Replacements in an antibody Fv against a Chitinophagaceae DUF1801 protein

The antibody covers a surface of helices, strands and loops on a DUF1801 domain-containing protein from Chitinophagaceae. Aromatic and aliphatic side chains lie there beside several charged ones. All structures and binding outcomes here are computational estimates, and none has been measured.

Target sequence: MAKLTQEDLLNIFNELKKIISPYRKGNMHPRIDIQGKYDLWAEKEVEVEGRKMDAVYFCGLIIQSSYVGFYFMPVYARPEMKAELAPELVKCLKGKSCFHMKTADKEMMKHVKDAMKKGYDMYKKMGWY

Starting Fv: VH: QVQLQQWGAGLLKPSETLSLTCGVYGESLIDQIWSWVRQPPGKRLEWIGEINDFGFVKYHPSLKSRVTISLDMSKNQFSLNLTSVTAADTAVYFCARSGLGKEIGFDPWGQGTLVTVSS VL: DIQMTQSPSFVSASVGDRVTITCRASQGIDDDLAWYQQKPGKAPKLVIYANTNLASGVPSRFSGSGSGTEFTLTISSLQPEDFATYYCQHDDRYVSFGQGTKLEIK

Backbone model:
Amino acid sequence: MAKLTQEDLLNIFNELKKIISPYRKGNMHPRIDIQGKYDLWAEKEVEVEGRKMDAVYFCGLIIQSSYVGFYFMPVYARPEMKAELAPELVKCLKGKSCFHMKTADKEMMKHVKDAMKKGYDMYKKMGWY
Amino acid sequence: QVQLQQWGAGLLKPSETLSLTCGVYGESLIDQIWSWVRQPPGKRLEWIGEINDFGFVKYHPSLKSRVTISLDMSKNQFSLNLTSVTAADTAVYFCARSGLGKEIGFDPWGQGTLVTVSS
Amino acid sequence: DIQMTQSPSFVSASVGDRVTITCRASQGIDDDLAWYQQKPGKAPKLVIYANTNLASGVPSRFSGSGSGTEFTLTISSLQPEDFATYYCQHDDRYVSFGQGTKLEIK
Repeated sequence: MAKLTQEDLLNIFNELKKIISPYRKGNMHPRIDIQGKYDLWAEKEVEVEGRKMDAVYFCGLIIQSSYVGFYFMPVYARPEMKAELAPELVKCLKGKSCFHMKTADKEMMKHVKDAMKKGYDMYKKMGWY
Repeated sequence: QVQLQQWGAGLLKPSETLSLTCGVYGESLIDQIWSWVRQPPGKRLEWIGEINDFGFVKYHPSLKSRVTISLDMSKNQFSLNLTSVTAADTAVYFCARSGLGKEIGFDPWGQGTLVTVSS
Repeated sequence: DIQMTQSPSFVSASVGDRVTITCRASQGIDDDLAWYQQKPGKAPKLVIYANTNLASGVPSRFSGSGSGTEFTLTISSLQPEDFATYYCQHDDRYVSFGQGTKLEIK
């Protein structure tokens, strides 16, 4: 079985970006948008745990050596969200906030779409968007 | 090899503010979670709170109103402020690292700082 | 809040013995459970993370197991350097530690 090539990783990155980039709207803007690195920040002054913040990180993509890192701050902020996400996606979660994505298959991309909607809705409820 | 080194005043009077700093050596603050944990004499470890490199904080609910954890990216340091201390805040205070995007426990830990609040 | 309870509180054992320490969660948890070793006057040292993974530099005589509400740390053949206090930890919305198990030389 062949290891993931840089071309494979770029394809995974591009497919994930297609799902994430439509959330670039309203106060949600990238601070990094280059090949292999993309993020979205809610550019709104908010209060998180009693601390004033002039923006809140939402999610990001970064190509790593053997996977694409999909950082998803909603699951860090609310670990209970893991029970609402597809088990296949949760199995990719490493640490507290990063899904290690090694495939762009259709079913996995559907799970990422679902996670994005849930995370976005959570940010709206918290007043972070 | 990553090392954490702590400093700050260890003897306080009631109502003062506890202030500790943890310096991070051998890696940057990026892609990690930086935590403070304390241990009252003879008691269990008690997590205080954490901050990640995006500035996102979490605090234990029992301490939330008194605690502030901050990052200083330019100095590669993070800090703990705990206001309005009482004798109940006497403990050894530790800083520690864990993974934001990688699966690890708390590793490494700082050397610990004994903070005594006089009665 | 999920509370972690360890048993036993104390173990008296000899070099070469096999020791098992139990950590129970107040409700079912995932495998995000860690074990730490702490010697007097020192910072804790990570032994096991994610229930079963050995931390870097930790001898293979240490192992972790369990699921749901009950987790164990096993030391298969005690060495002199293993006498310490051991803590379990669950990391979720908040971090919770067990009360500790002190492992003493007989």

Numbering is sequential along each chain. Antibody residues are marked VH or VL, and unmarked residues belong to the target. Each mutant is built on, and compared with, the best design so far, called the template.

1. VH G99->S replaces a CDR-H3 glycine that only grazes G95 and K96. This replacement is predicted to strengthen binding, and it enters the template. The serine makes no closer contact, and VH I33 loses its packing on Y76, so the contacts do not explain the gain. Serine may restrain the loop.

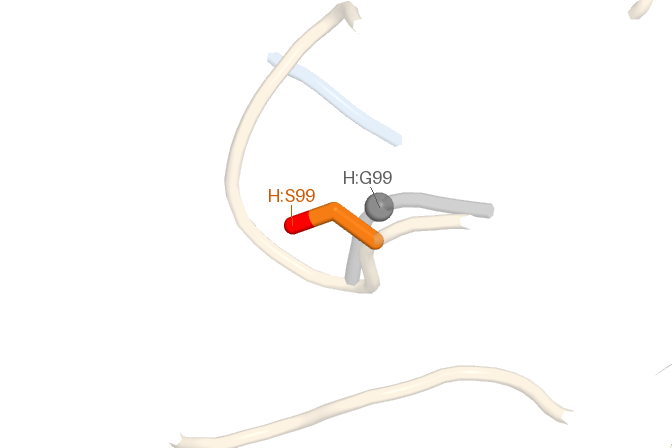
VH G99->S, with no target residue near enough to draw; close-ups show old side chains in gray, new ones in orange and target residues in blue. Throughout, dashed lines are the polar contacts of just the one model drawn; some don't hold up in repeat predictions, and the text doesn't count them.

2. VH L100->F replaces a leucine that packs on Y76 and S97 and makes backbone hydrogen bonds with K96 and S97. If it is introduced, binding is expected to weaken, so leucine stays. The ring additionally reaches Y71 and M73, while VH F56 leaves M53. Its bulk may disturb the fit despite the added contacts.

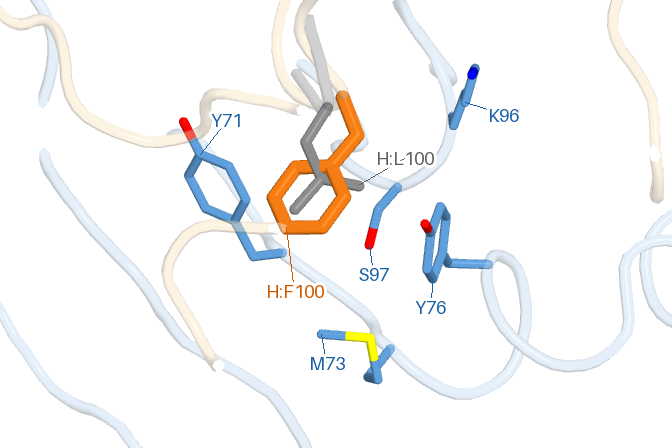
VH L100->F with Y71, M73, Y76, K96 and S97.

3. VL D92->Y alters a CDR-L3 aspartate that brushes P79 and K82. The mutant is predicted to bind about as well as the template and is not kept. Tyrosine packs on P79 and E80, and VH F56 gains A77, but VH F56 loses M53 and VH D31 stops packing on Y71. These changes may cancel.

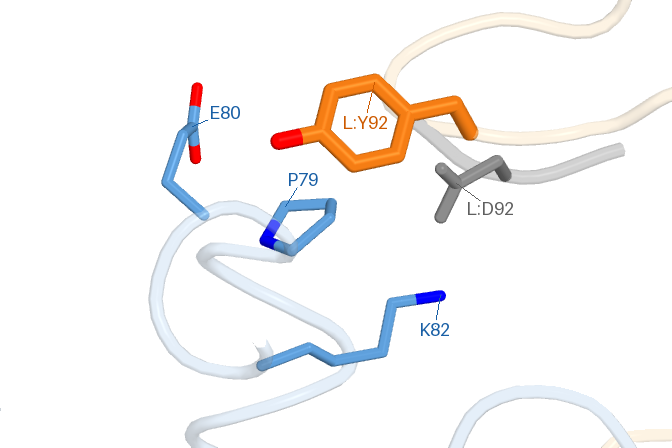
VL D92->Y with P79, E80 and K82.

4. VH I33->Q puts an amide in place of a CDR-H1 isoleucine resting against K96. It is likely very detrimental to binding, and the template stands. Glutamine hydrogen-bonds to Y76 but gives up the K96 packing, and contacts with Y71, W41 and R51 are lost elsewhere. The hydrocarbon stem of K96 probably suits a nonpolar neighbour better.

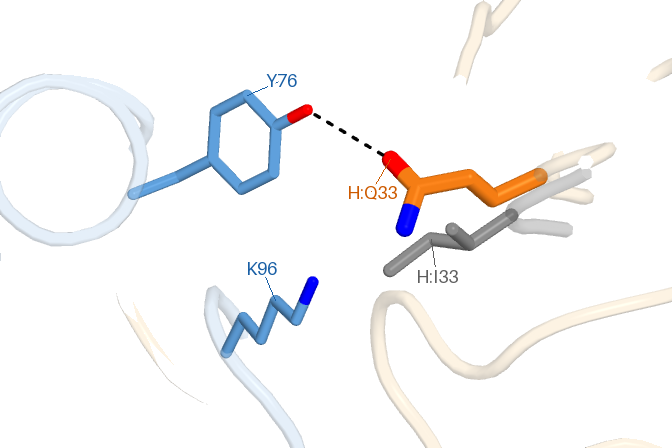
VH I33->Q with Y76 and K96.

5. VH G101->S changes a glycine whose backbone hydrogen-bonds to H100. Here the prediction is that binding goes up, and the serine is carried forward. It keeps that bond and packs on Y71 and C98, plausibly filling space that glycine leaves empty. Meanwhile, K96 gains a hydrogen bond to the VL D91 backbone and loses its salt bridge with VH E50.

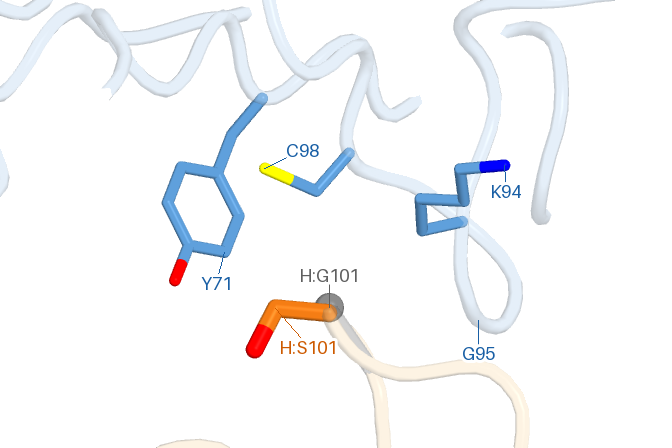
VH G101->S with Y71, K94, G95 and C98.

6. VH N52->F replaces a CDR-H2 asparagine lying just at the reach of M73 and Y76. With it, the antibody is expected to bind much less tightly, so it is dropped. The ring packs on Y57 and M73, but VH F54 loses M73, and VL D91 loses its packing and backbone bond with K96. A large residue here seems to displace its neighbours.

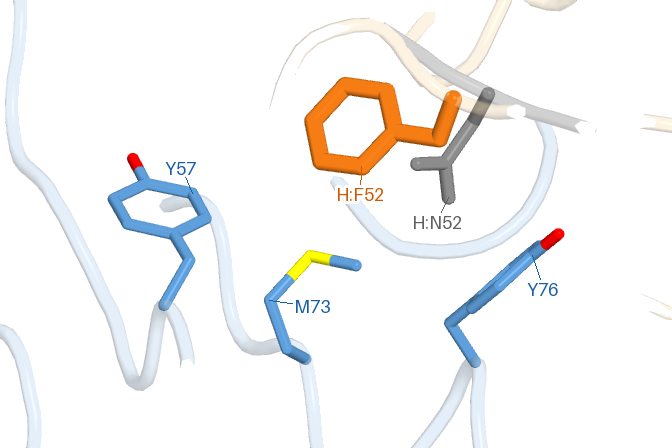
VH N52->F with Y57, M73 and Y76.

7. This mutant combines VH F54->Q with VL D32->Q, VL D91->A and VL R93->D. VH F54 packs on W41, Y57 and M73. VL D32 and VL D91 form salt bridges with K96, and VL R93 forms one with E80. The combination weakens predicted binding and is set aside. Those salt bridges vanish, and VH Q54 misses W41. Lost charge pairing is a plausible cause, though no replacement is tested alone.

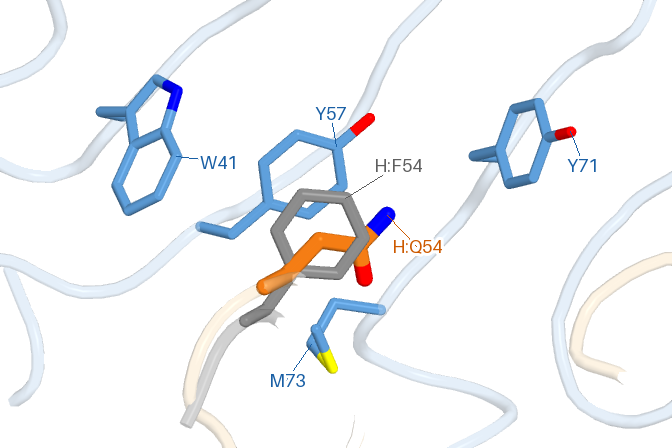
VH F54->Q with W41, Y57, Y71 and M73.

8. VH F54->Q now comes with VH F56->S, VH K102->R and VL R93->Y. VH F54 and VL R93 start with the contacts just described, VH F56 nestles among V48, V56, M73, Y76 and W128, and VH K102 bonds to G95 through the backbone. If these are introduced, modelled binding weakens greatly, so none is kept. Serine scarcely reaches the hydrophobic cluster, and the M73 contact at VH 54, the G95 bond and the E80 salt bridge also go. Removing the VH F56 ring probably contributes, but its share is unknown.

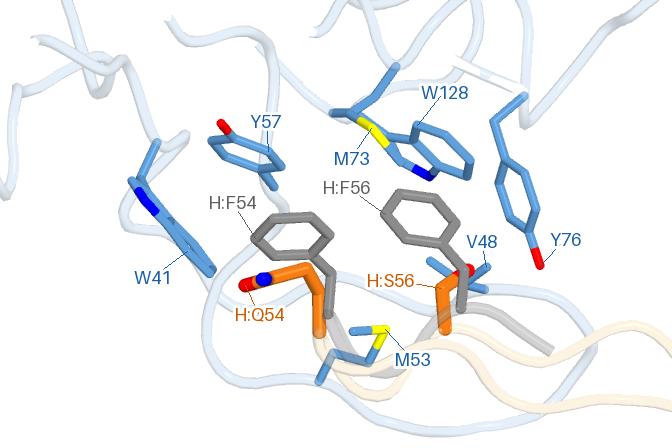
VH F56->S and VH F54->Q with W41, V48, M53, Y57, M73, Y76 and W128.

9. VH K102->E reverses the charge of the residue whose backbone bonds to G95. The mutant is computed to be about as effective a binder as the template, which stays unchanged. Glutamate loses that bond and only skims Y67, K94, G95 and H100. Neither the bond nor the charge appears to matter much.

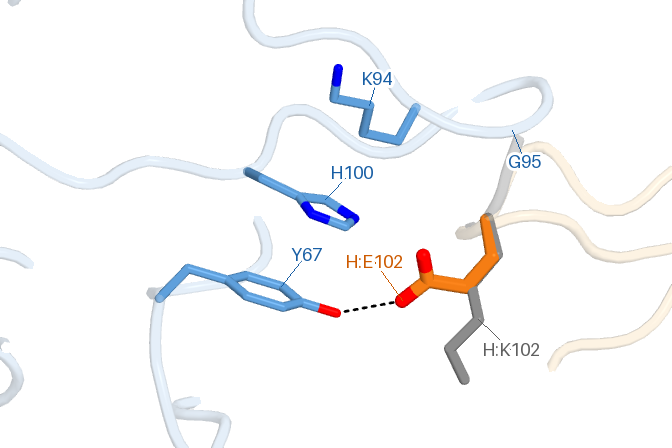
VH K102->E with Y67, K94, G95 and H100.

10. VH N52->L, VH Y59->F, VH L100->T and VH S101->T come together. VH N52 grazes M73 and Y76, VH Y59 grazes E49, VH L100 packs on Y76, and VH S101 on Y71 and C98. The set is likely detrimental to binding and is discarded. VH L52 and VH F59 now pack on the residues their predecessors grazed, and VH T101 keeps the serine's contacts. However, VH T100 no longer packs on Y76, and VH D31 lets go of Y71. These losses may outweigh the gains.

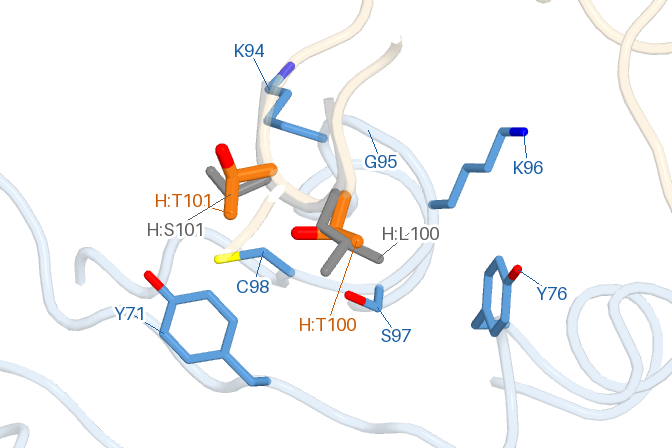
VH L100->T and VH S101->T with Y71, Y76 and the stretch from K94 to C98.

11. This mutant carries VH N52->D, VH F54->K, VH K102->E and VL D92->A. VH N52 lies loosely by M73 and Y76, VH F54 covers W41, Y57 and M73, VH K102 bonds to G95, and VL D92 brushes P79, K82 and K96. The predicted call is that binding is up, and all four enter the template. VH D52 packs on Y76, and VH K54 keeps W41 and Y57 but not M73. VH E102 and VL A92 make only glancing contact. VH F56 gains A77, while R51 trades VH G55 and VH V57 for VH Y59 and VH K64. CDR-H2 may sit better, but this mutant cannot assign the credit.

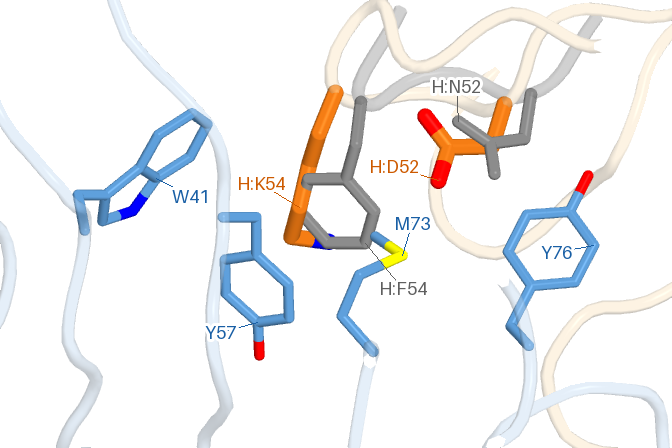
VH F54->K and VH N52->D with W41, Y57, M73 and Y76.

12. VH S99->Y replaces a serine that by now makes a backbone hydrogen bond with K96. With tyrosine, the antibody is expected to bind less tightly, so serine remains. The bond disappears and the tyrosine finds no firm contact. The loop's path probably suits a small side chain better than a bulky ring.

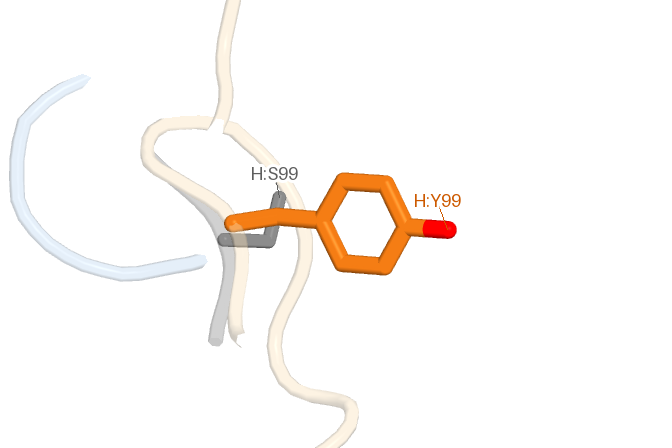
VH S99->Y, with no target residue near enough to draw.

13. VH K54->F restores the starting residue where lysine packs on W41 and Y57. The reversion is predicted to weaken binding, and lysine stays. Phenylalanine touches the same residues, but VH F56 loses V56 and R51 changes partners again. This isolates a benefit of lysine in the present template, perhaps from its positive charge lying near aromatic rings or near VH D52.

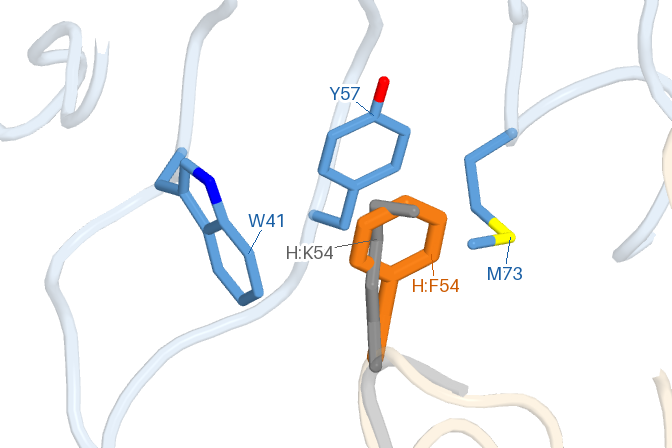
VH K54->F with W41, Y57 and M73.

14. VH E50->L replaces a glutamate that hydrogen-bonds to Y76. If leucine is introduced, computed binding falls, so the template holds. Leucine hardly meets Y76, and new VL contacts with K82 and K96 do not compensate. The tyrosine's hydroxyl probably needs a polar partner.

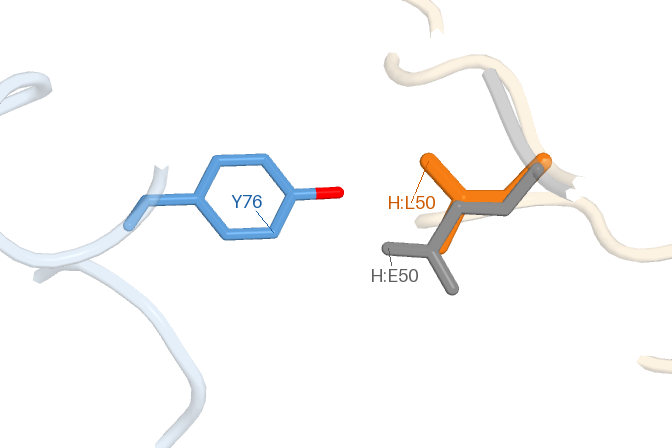
VH E50->L with Y76.

15. VH I33->L, VH F56->G, VH S99->G and VL D32->S are combined. VH I33 packs on Y76 and K96, VH F56 fills the hydrophobic cluster, VH S99 bonds to the K96 backbone, and VL D32 pairs with the K96 charge. This mutant is a far weaker predicted binder and is not kept. VH L33 preserves the packing, but the other replacements forfeit nearly all their contacts. As in mutant 8, the vacated cluster is a likely contributor, though not an isolated one.

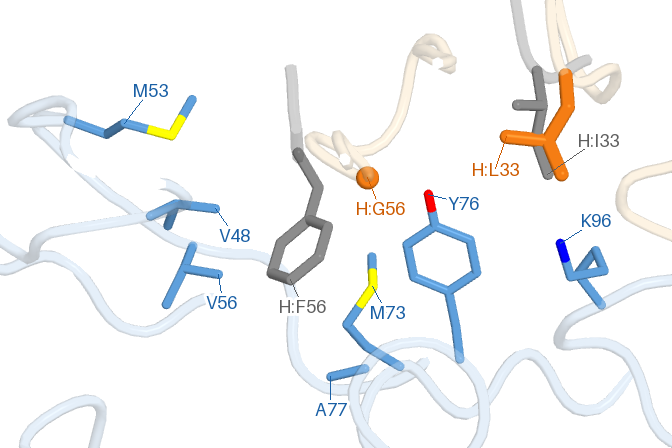
VH F56->G and VH I33->L with V48, M53, V56, M73, Y76, A77 and K96.

16. VH V57->L lengthens a side chain that packs on E49. It is likely detrimental to binding, and valine stays. Leucine keeps E49 and adds R51, so the contacts leave the decline unexplained.

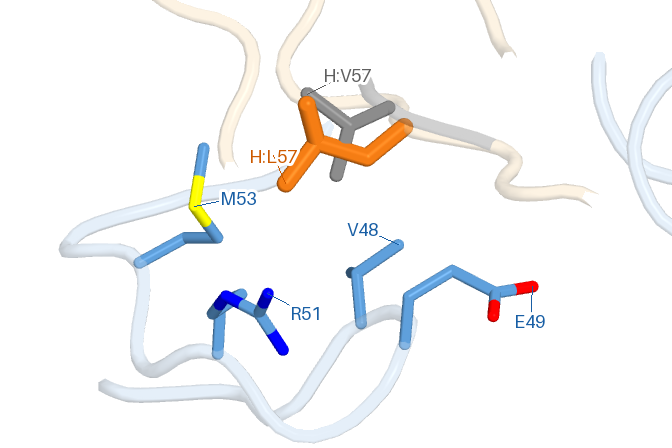
VH V57->L with V48, E49, R51 and M53.

The best design overall is mutant 11, predicted to bind far better than the start. It carries VH N52->D, VH F54->K, VH G99->S, VH G101->S, VH K102->E and VL D92->A.

Final Fv: VH: QVQLQQWGAGLLKPSETLSLTCGVYGESLIDQIWSWVRQPPGKRLEWIGEIDDKGFVKYHPSLKSRVTISLDMSKNQFSLNLTSVTAADTAVYFCARSSLSEEIGFDPWGQGTLVTVSS VL: DIQMTQSPSFVSASVGDRVTITCRASQGIDDDLAWYQQKPGKAPKLVIYANTNLASGVPSRFSGSGSGTEFTLTISSLQPEDFATYYCQHDARYVSFGQGTKLEIK

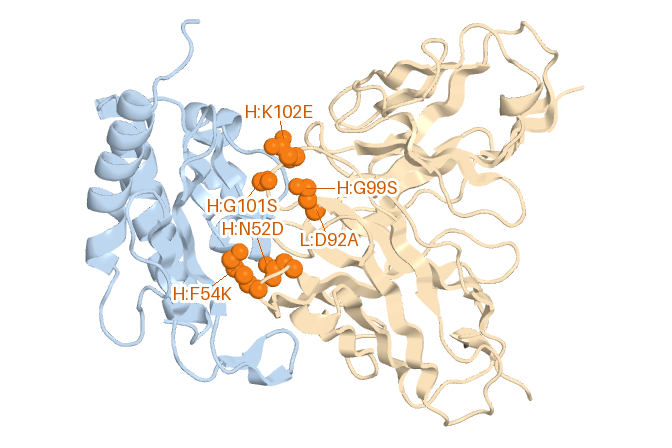
The final complex, with the target in pale blue, the antibody in pale orange and side chains that differ from the start as orange spheres.

The predictions favor a binder built around Y76 and K96. Y76 takes a hydrogen bond from VH E50 and packing from VH I33, VH D52, VH K58 and VH L100. K96 suits nonpolar VH I33 along its stem and acidic VL D32 and VL D91 at its charge. An aromatic ring at VH 56 covers the cluster around V48, M73 and W128, and VL R93 pairs with E80, although the evidence for that ring and these salt bridges comes only from combined replacements.

In CDR-H3, the predictions favor serines at VH 99 and VH 101, flanking a leucine whose backbone pairs with the K96 to C98 stretch. Lysine is preferred to phenylalanine at VH 54, at least alongside VH D52, while VH 102 and VL 92 appear tolerant. The changes to avoid are aromatic bulk at VH 52, VH 99 or VH 100, glutamine at VH 33, leucine at VH 50 or VH 57, and probably a small residue at VH 56.